# Designing a minibinder against a bacterial FadR-family regulator

The target is a bacterial DNA-binding transcriptional regulator of the FadR family.

Target sequence: MAIGTITKQRMDAAVYDALLADIKNGTWKSGEKLPSETDLGQRMGVSRVTVRAAIQRLQAIGLVEVKHGKGTYVVKPEEIYDMSNFERELDLTEKEFNEINALREAIEIQSIRLIMQQERVDLEAIGSAYFGMKRALAERNYEEYTKQDYMFHLSIILASGNDIFIQIINIFKNMYYKYFQELNKFMFENTKESEALLQSSLSSSDSHSKLYHYLTHQNDLDLNELMTTFTDGNKKRFQSYLQKRDRERKRKEAAQYSKKES

Starting binder sequence: MSVEEKARQLLDIFKGNEDALFLVIVLLSESNPEVARRLYELLMARADEERRERIRERVRERREYWERFFERLGRGIRFARIV

Backbone model:
């Protein structure tokens, strides 16, 4: 044997590359549990710490999930719906939000085109989320509306069957879900805007209804124009969120200053 | 789908949105480096010399930006260089 000492960084990278290759070639299938860190370390001739570093890197890019006390699993496409790993704190700039949102729009437009080109596509998840949105809006339940809205758009991407789209979206799925909850809460607190949305939903003239009817071949529309409506709406709501956040921060600072002087 | 087919699909999807193309290249550079590299090569093949230099600069800038973004989140993601 002529192998010299390998640095920790080189071993971490080599383990990462090997595990990535095995996930990509199907040695471990979607949803399958990987061998334990100890077992992998023994098989690969490296420490458990080295294996853990590689697994953490795979988790960071959304290819595996470490389930505490249960092991490491290859991410399933259906886990795109799992919001339990919601990012605790993410303070996006307006530019960052707009770039991520534009990326989602482009992927979603192509996903819709792939769906429309197929003779038969299972639309049950998309339909369930659509009707869930209508119910949540009628009940003025912004939390459920946000969940169903998010699931509606994610279900479209999943239905495309494109693994690259799913991988890209998984990186971002939890980054801004919190912001959508806050944006929709703000919108529901604005009686004029929320009432306008409810009225359009009742008549099925809102953007989500237009898209669902397009996917089910009930209308014809300019897809790019419709998706721009979603993008512009998200931009405006995020701008309003930033303005509200800035006002609240200034109010708290003023209150703290007054206490110090009293 | 082959690496070539995936890269050509991504190029077509994001035609006219170079910022999105650069972000996609960065995001895939670690998980799907062959697709990211091929996408970059296809973009460069369509460009004249002046545009190629601008593309190289923009991809480098976007990689550095998003790496700092993910480091700010404590997620330690490294993106492979493709320039």
């Amino acid at each position: 044997m002529a192998i010299g000492t390998i640095t920790k960084q080189r071993m971490d990278a080599a383990v990462y590359d090997a595990l990535l290759a095995d996930i990509k070639n199907g040695t471990w299938k979607s949803g399958e549990k990987l061998p334990s860190e100890t077992d992998l370390g023994q098989r690969m001739g490296v420490s458990r710490v080295t294996v853990r570093a590689a697994i953490q890197r795979l988790q960071a890019i959304g290819l595996v999930e470490v389930k505490h006390g249960k092991g490491t699993y290859v991410v399933k496409p259906e886990e795109i719906y799992d919001m339990s790993n919601f990012e605790r704190e993410l303070d996006l700039t307006e530019k960052e939000f707009n770039e991520i949102n534009a990326l989602r729009e482009a992927i979603e437009i192509q996903s819709i085109r792939l769906i429309m080109q197929q003779e038969r596509v299972d639309l049950e998840a998309i339909g369930s989320a659509y009707f869930g949105m209508k119910r949540a809006l009628a009940e003025r339940n912004y939390e459920e509306y946000t969940k169903q809205d998010y699931m509606f758009h994610l279900s479209i991407i999943l239905a495309s069957g494109n693994d690259i789209f799913i991988q890209i979206i998984n990186i971002f799925k939890n980054m801004y879900y919190k912001y959508f909850q806050e944006l929709n809460k703000f919108m529901f607190e604005n009686t004029k805007e929320s009432e306008a949305l409810l009225q359009s939903s009742l008549s099925s003239s809102d953007s989500h209804s237009k898209l669902y009817h397009y996917l089910t071949h009930q209308n014809d529309l300019d897809l790019n124009e419709l998706m721009t409506t979603f993008t512009d709406g998200n931009k405006k709501r995020f701008q309003s969120y930033l303005q509200k956040r800035d006002r609240e921060r200034k109010r708290k600072e003023a209150a703290q200053y007054s206490k110090k002087e009293s | 789908m082959s690496v070539e087919e995936k890269a050509r699909q991504l190029l077509d999807i994001f035609k006219g949105n170079e910022d999105a193309l650069f972000l996609v290249i960065v995001l895939l550079s670690e998980s799907n480096p062959e697709v990211a590299r091929r996408l970059y090569e296809l973009l460069m093949a369509r460009a004249d010399e002046e545009r190629r230099e601008r593309i190289r600069e923009r991809v480098r800038e976007r990689r550095e930006y998003w790496e700092r973004f993910f480091e700010r989140l404590g997620r330690g993601i490294r993106f492979a260089r493709i320039v």

Every structure and every effect on binding described here is a computational prediction, not a measurement.

## Binder helices 1 and 4 and nearby positions

Problem 1. With P33E + R72Y in the binder, is binding tightened or loosened?

Solution. Loosened, by the look of the prediction. Binder R72 forms a salt bridge with target E96, whereas the uncharged Y72 lies against target E89 and hydrogen-bonds to it. Position 33 loses only a faint touch on target K24. The pose also shifts, taking binder E30 away from target Y16, so the lost salt bridge is just one possible cause. The starting design remains the parent, on which the next mutations are made.

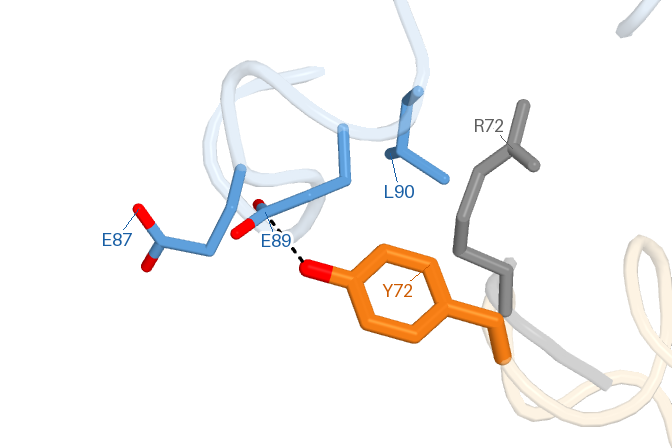
R72Y near target E87, E89 and L90, with the old binder overlaid on the new pose (old side chain gray, new orange, target residues blue). Dashes in these pictures mark polar contacts in a single prediction; some don't hold up in repeat predictions, and the text doesn't count them.

Problem 2. Is I13V + L73Y bad news for binding?

Solution. No, it is predicted to be good news. The smaller V13 keeps contact with target A106 and Q110 but leaves F165, while binder F14 gains target I107. Y73 rests on target L90 as the leucine does, and adds a hydrogen bond to the backbone of target D91. That bond, which a leucine side chain cannot make, may help, but neither mutation is tested alone. Both pass into the new parent.

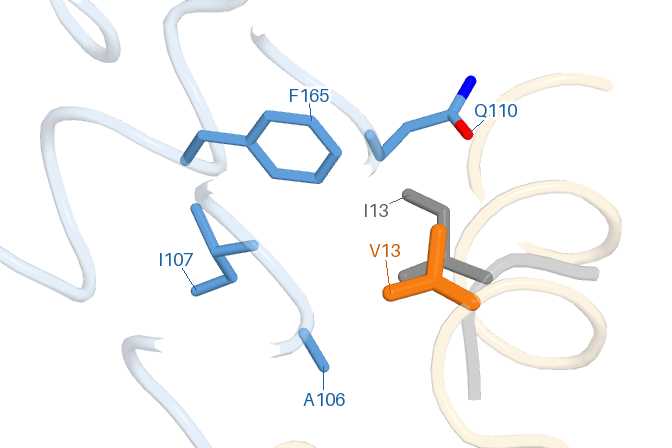
I13V beside target A106, I107, Q110 and F165.

Problem 3. Is the Q9R + F69Y variant a weaker or stronger partner for the target?

Solution. Weaker, the prediction suggests. Binder Q9 hydrogen-bonds to target N162, but the longer arginine only grazes target Q110 and L114. Y69 keeps the phenylalanine's contacts with target L92 and M175 but loses E96, and binder Y73 loses its bond to the target backbone. Either mutation could be responsible, and neither is kept.

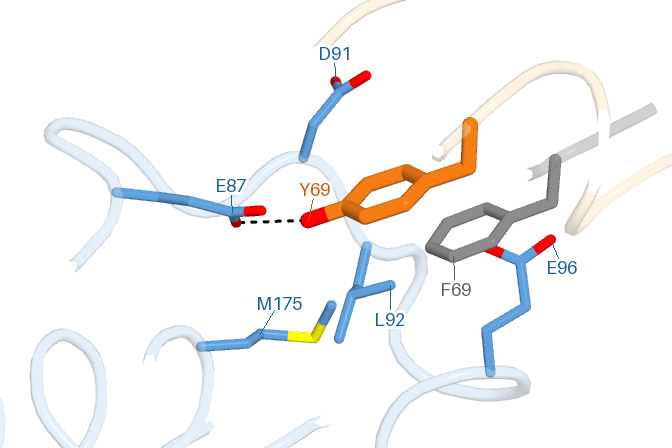
F69Y among target E87, D91, L92, E96 and M175.

## Binder helix 2 and the surface around W66

Problem 4. Would one expect E30Q + W66F to bind less well than the parent?

Solution. Yes, weaker binding is expected. Binder E30 has a hydrogen bond to target Y16 and a salt bridge with R57; neutral Q30 merely brushes that arginine. Binder W66, on helix 4, lies against target E96 and I100, while the smaller phenylalanine finds no lasting contact. Both sites lose something, and the parent stays.

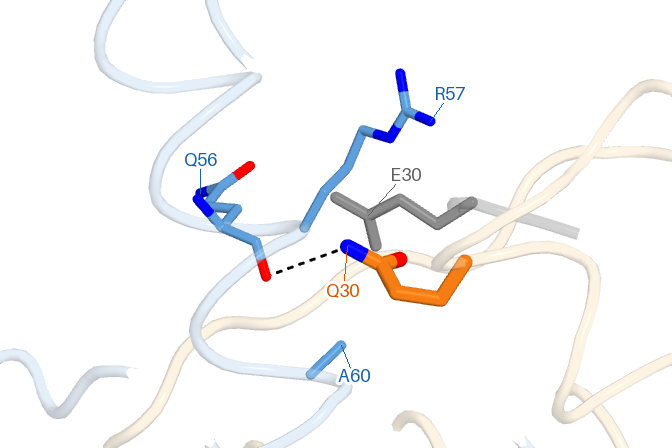
E30Q near target Q56, R57 and A60, with the old binder overlaid on the new pose.

Problem 5. Does L10M + W66H tighten or loosen binding?

Solution. It loosens predicted binding greatly. On helix 1, M10 retains target I164 and adds F165. H66 trades target E96 and I100 for M175, while binder F69 loses target L92 and binder F70 loses target M175. The small, polar histidine may fail to support this aromatic cluster as tryptophan does. The pair is dropped.

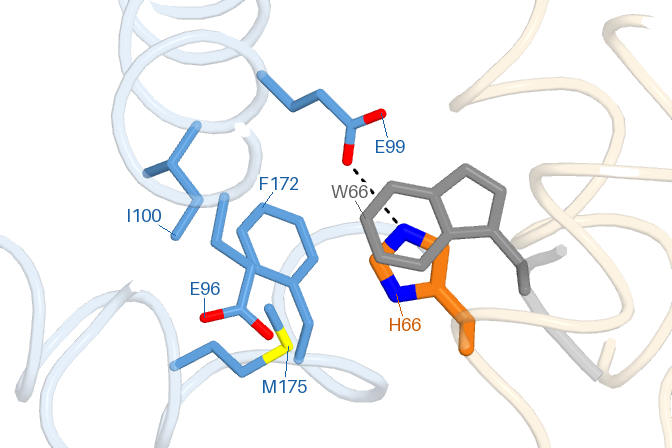
W66H among target E96, E99, I100, F172 and M175.

Problem 6. Does E30G + S31A spell bad news for binding?

Solution. Neither good nor bad, as modelled. Glycine gives up E30's bonds to target Y16 and R57. A31 replaces the serine's glancing contacts with a backbone hydrogen bond to target Y16, and binder L10 gains target F165. These gains may compensate, or E30 may matter little, which would point to W66F as the trouble in round 4. The parent is unchanged.

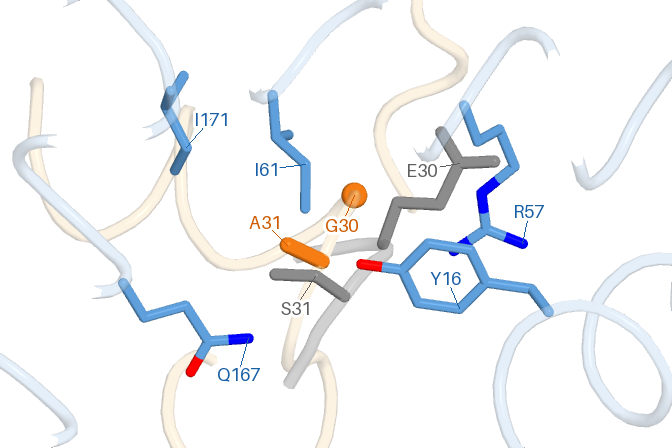
S31A and E30G near target Y16, R57, I61, Q167 and I171, with the old binder overlaid on the new pose.

## The target helices around Q110 and I168

Problem 7. Does V13Y + W66Q make a weaker or stronger partner?

Solution. A far weaker one, according to the prediction. Bulky Y13 keeps target Q110 but swaps A106 for F165, and Q66 loses the tryptophan's hold on target E96 and I100. The pose shifts: binder N17 and A20 find contacts, but binder Y65 and Y73 lose their hydrogen bonds. Replacing W66 again accompanies a setback, though Y13 may share the blame. Neither mutation is kept.

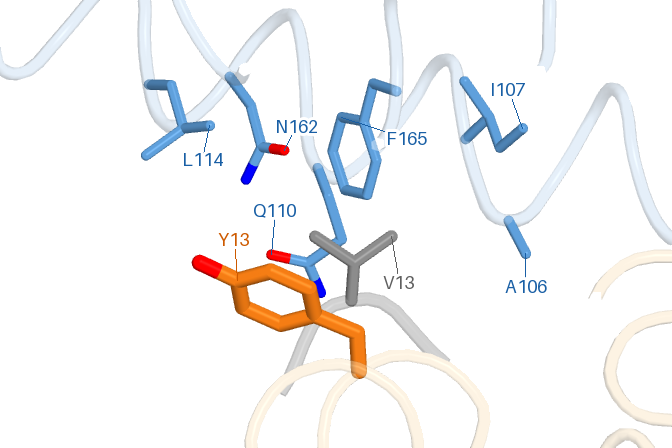
V13Y among target A106, I107, Q110, L114, N162 and F165.

Problem 8. Would one anticipate poorer binding from V13I + R72F than from the parent?

Solution. Yes, computed binding is weaker. Restored I13 touches target Q110 and F165 but loses the valine's contact with A106. Binder R72 only skims target E96 in this parent; F72 instead lies against target R88 and makes a backbone hydrogen bond to it. These contacts do not clearly explain the decline. The parent stands.

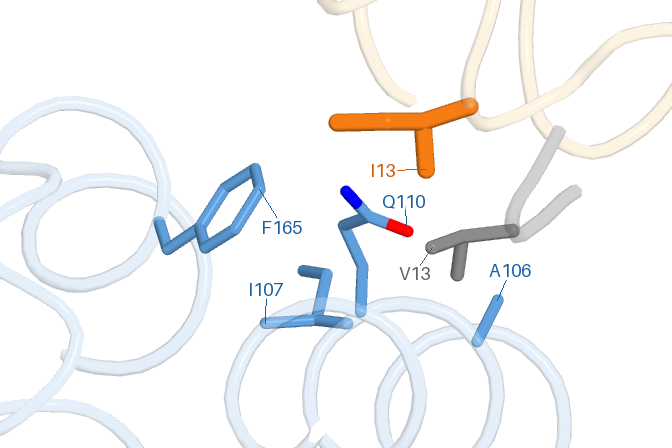
V13I beside target A106, I107, Q110 and F165.

Problem 9. With L27F + V35W, is binding tighter or looser?

Solution. Much looser, in the model. On helix 2, F27 meets target I171 and F172 just as the leucine does. On helix 3, W35 reaches target I164, where valine has no stable contact, and binder L10 gains target F165 and I168. The added contacts do not account for the result; perhaps the large rings crowd the binder's helices. Both are discarded.

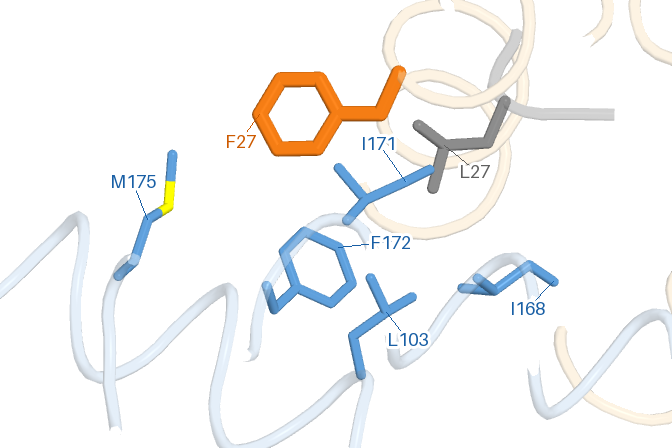
L27F among target L103, I168, I171, F172 and M175.

Problem 10. Is Q9V + R72I bad news for the binder?

Solution. Yes, very bad news for predicted binding. V9 touches target F165 but cannot make the glutamine's hydrogen bond to target N162, and binder K6 loses target I164. I72 exchanges a light touch on target E96 for a backbone hydrogen bond to target R88. Both positions may suit long polar side chains better than branched nonpolar ones. The parent is retained.

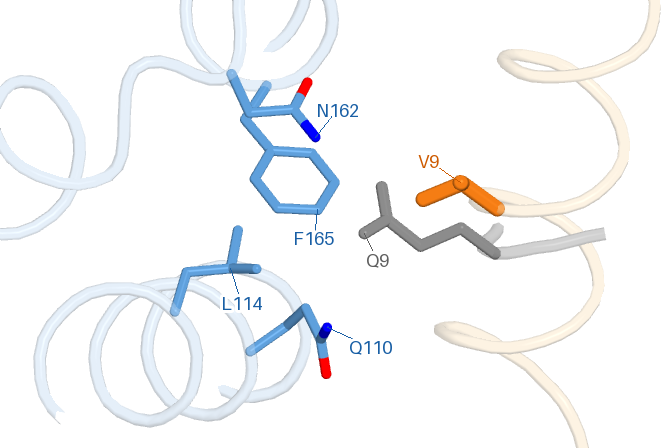
Q9V near target Q110, L114, N162 and F165.

Problem 11. Is the L28A + R62N variant a weaker or stronger partner?

Solution. Apparently neither, as computed. A28 gives up most of the leucine's contact with target I164 and I168; binder L27 gains target I168 as binder V24 loses it. N62 loses a salt bridge with target E99, but also removes a positive charge near target K95. Losses and gains may cancel, and the parent stays.

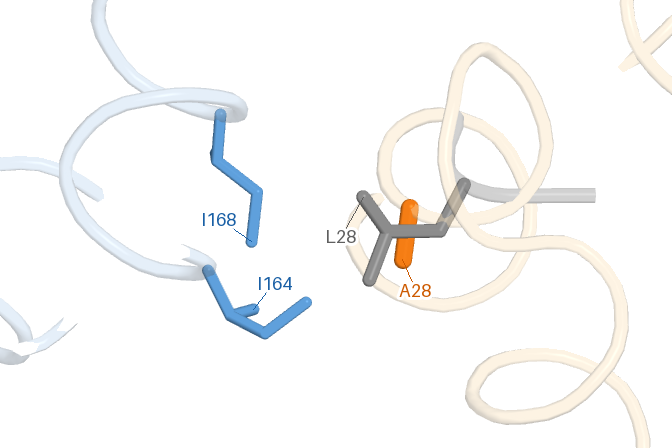
L28A beside target I164 and I168.

## The target loop around L90 and contacts on binder helices 1 and 2

Problem 12. Should E30Y + Y73S be expected to bind less well than the parent?

Solution. No, comparable binding is expected. Y30 replaces the glutamate's polar bonds with packing against target A60 and I171. Small S73 hardly reaches target L90 and loses the bond to D91, while binder R75 gains one to the backbone of target I171. The gains may offset the loss of Y73, or that tyrosine may matter less than its contacts suggest. The parent is unchanged.

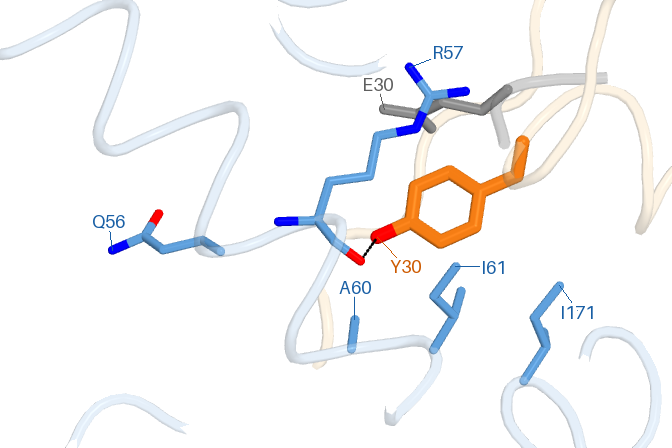
E30Y near target Q56, R57, A60, I61 and I171, with the old binder overlaid on the new pose.

Problem 13. Is binding tightened or loosened by L10F + F69Y?

Solution. Loosened, going by the prediction. F10 extends beyond target I164 to F165 and I168, but binder F14, V24 and L28 lose target I107, I168 and I164, respectively. The ring may be displacing its neighbours. Y69 keeps target L92, E96 and M175, yet it also features in round 3, so its hydroxyl may carry a cost. Neither mutation goes forward.

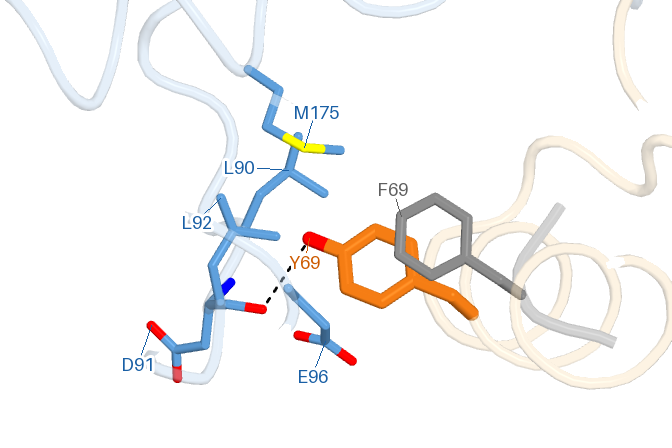
F69Y among target L90, D91, L92, E96 and M175.

## The polar edges near target D163 and E99

Problem 14. Does K6H + S31Q mean bad news for binding?

Solution. No, the prediction brings good news. H6 rests on target I164, as the lysine does. Q31 grazes target Q167 and I171, where serine grazes K24, I61 and Q167. Elsewhere, binder L10 gains target F165, and binder R62 is no longer close to the like-charged target K95. The mutated residues' own contacts explain little, so the benefit may be indirect. This variant becomes the parent.

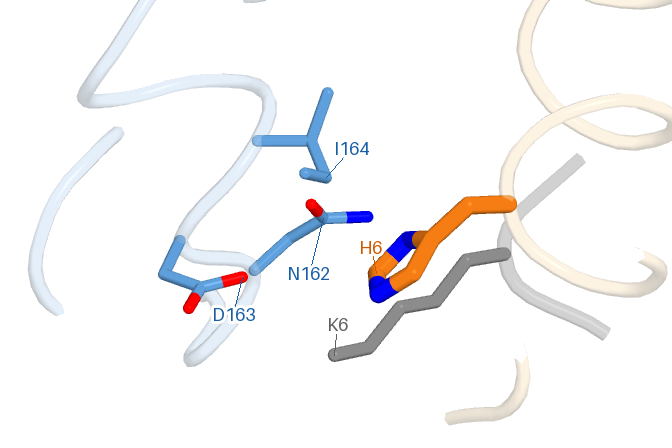
K6H beside target N162, D163 and I164.

Problem 15. Is R62F + E71R a weaker or stronger partner than this parent?

Solution. Seemingly neither, in the model. On helix 4, F62 reduces the salt bridge with target E99 to a faint touch, and position 71 has no lasting contact with either side chain. Binder W66 gains contact with target E99, while binder D19 brings a like charge near it. As in round 11, the R62 salt bridge looks dispensable. The parent is kept.

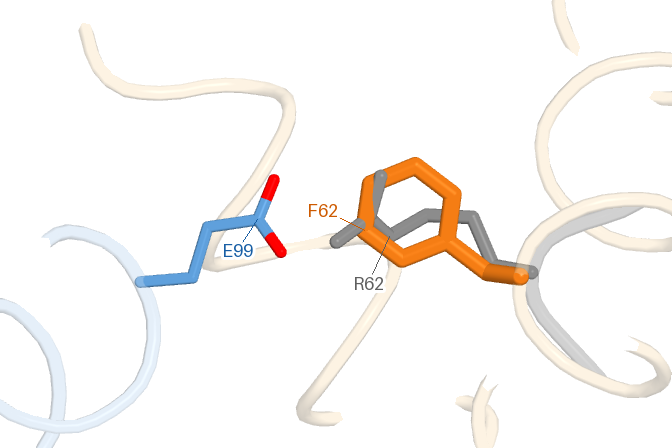
R62F beside target E99.

## The whole interface

The best design is the round 14 variant, carrying K6H + I13V + S31Q + L73Y. It is predicted to bind far better than the start, with a confidently modelled interface.

Final binder sequence: MSVEEHARQLLDVFKGNEDALFLVIVLLSEQNPEVARRLYELLMARADEERRERIRERVRERREYWERFFERYGRGIRFARIV

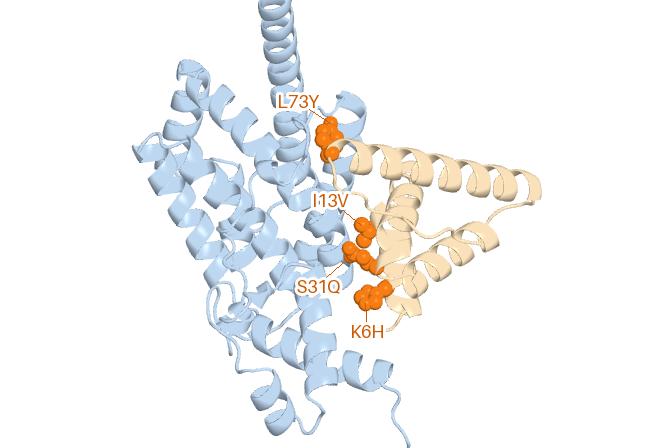
The final complex, with the target pale blue, the binder pale orange and the side chains that differ from the start as orange spheres.

The predictions favor a closely fitted hydrophobic face with polar edges. Because mutations come in pairs, preferences at single positions are inferences.

On binder helix 4, they favor aromatics: W66 against target E96, I100 and F172, and F69 and F70 around target M175. Binder Y73 suits the target loop at F86, L90 and D91, though it may be replaceable. On helices 1 and 2, moderate aliphatic side chains at L10, V13, L23, V24 and L27, together with F14, cover the target helices bearing L103 and I168.

At the edges, the predictions favor binder Q9, which in the final model hydrogen-bonds to target Q110, and binder Y65 and R72 as polar partners for target E96. Binder H6 and Q31 are favored as a pair, while positions 28, 30, 62 and 71 appear tolerant.

The predictions argue against shrinking binder W66, replacing Q9 or R72, adding a hydroxyl to F69, or putting large rings at positions 10, 13, 27 and 35, even where those rings make new contacts.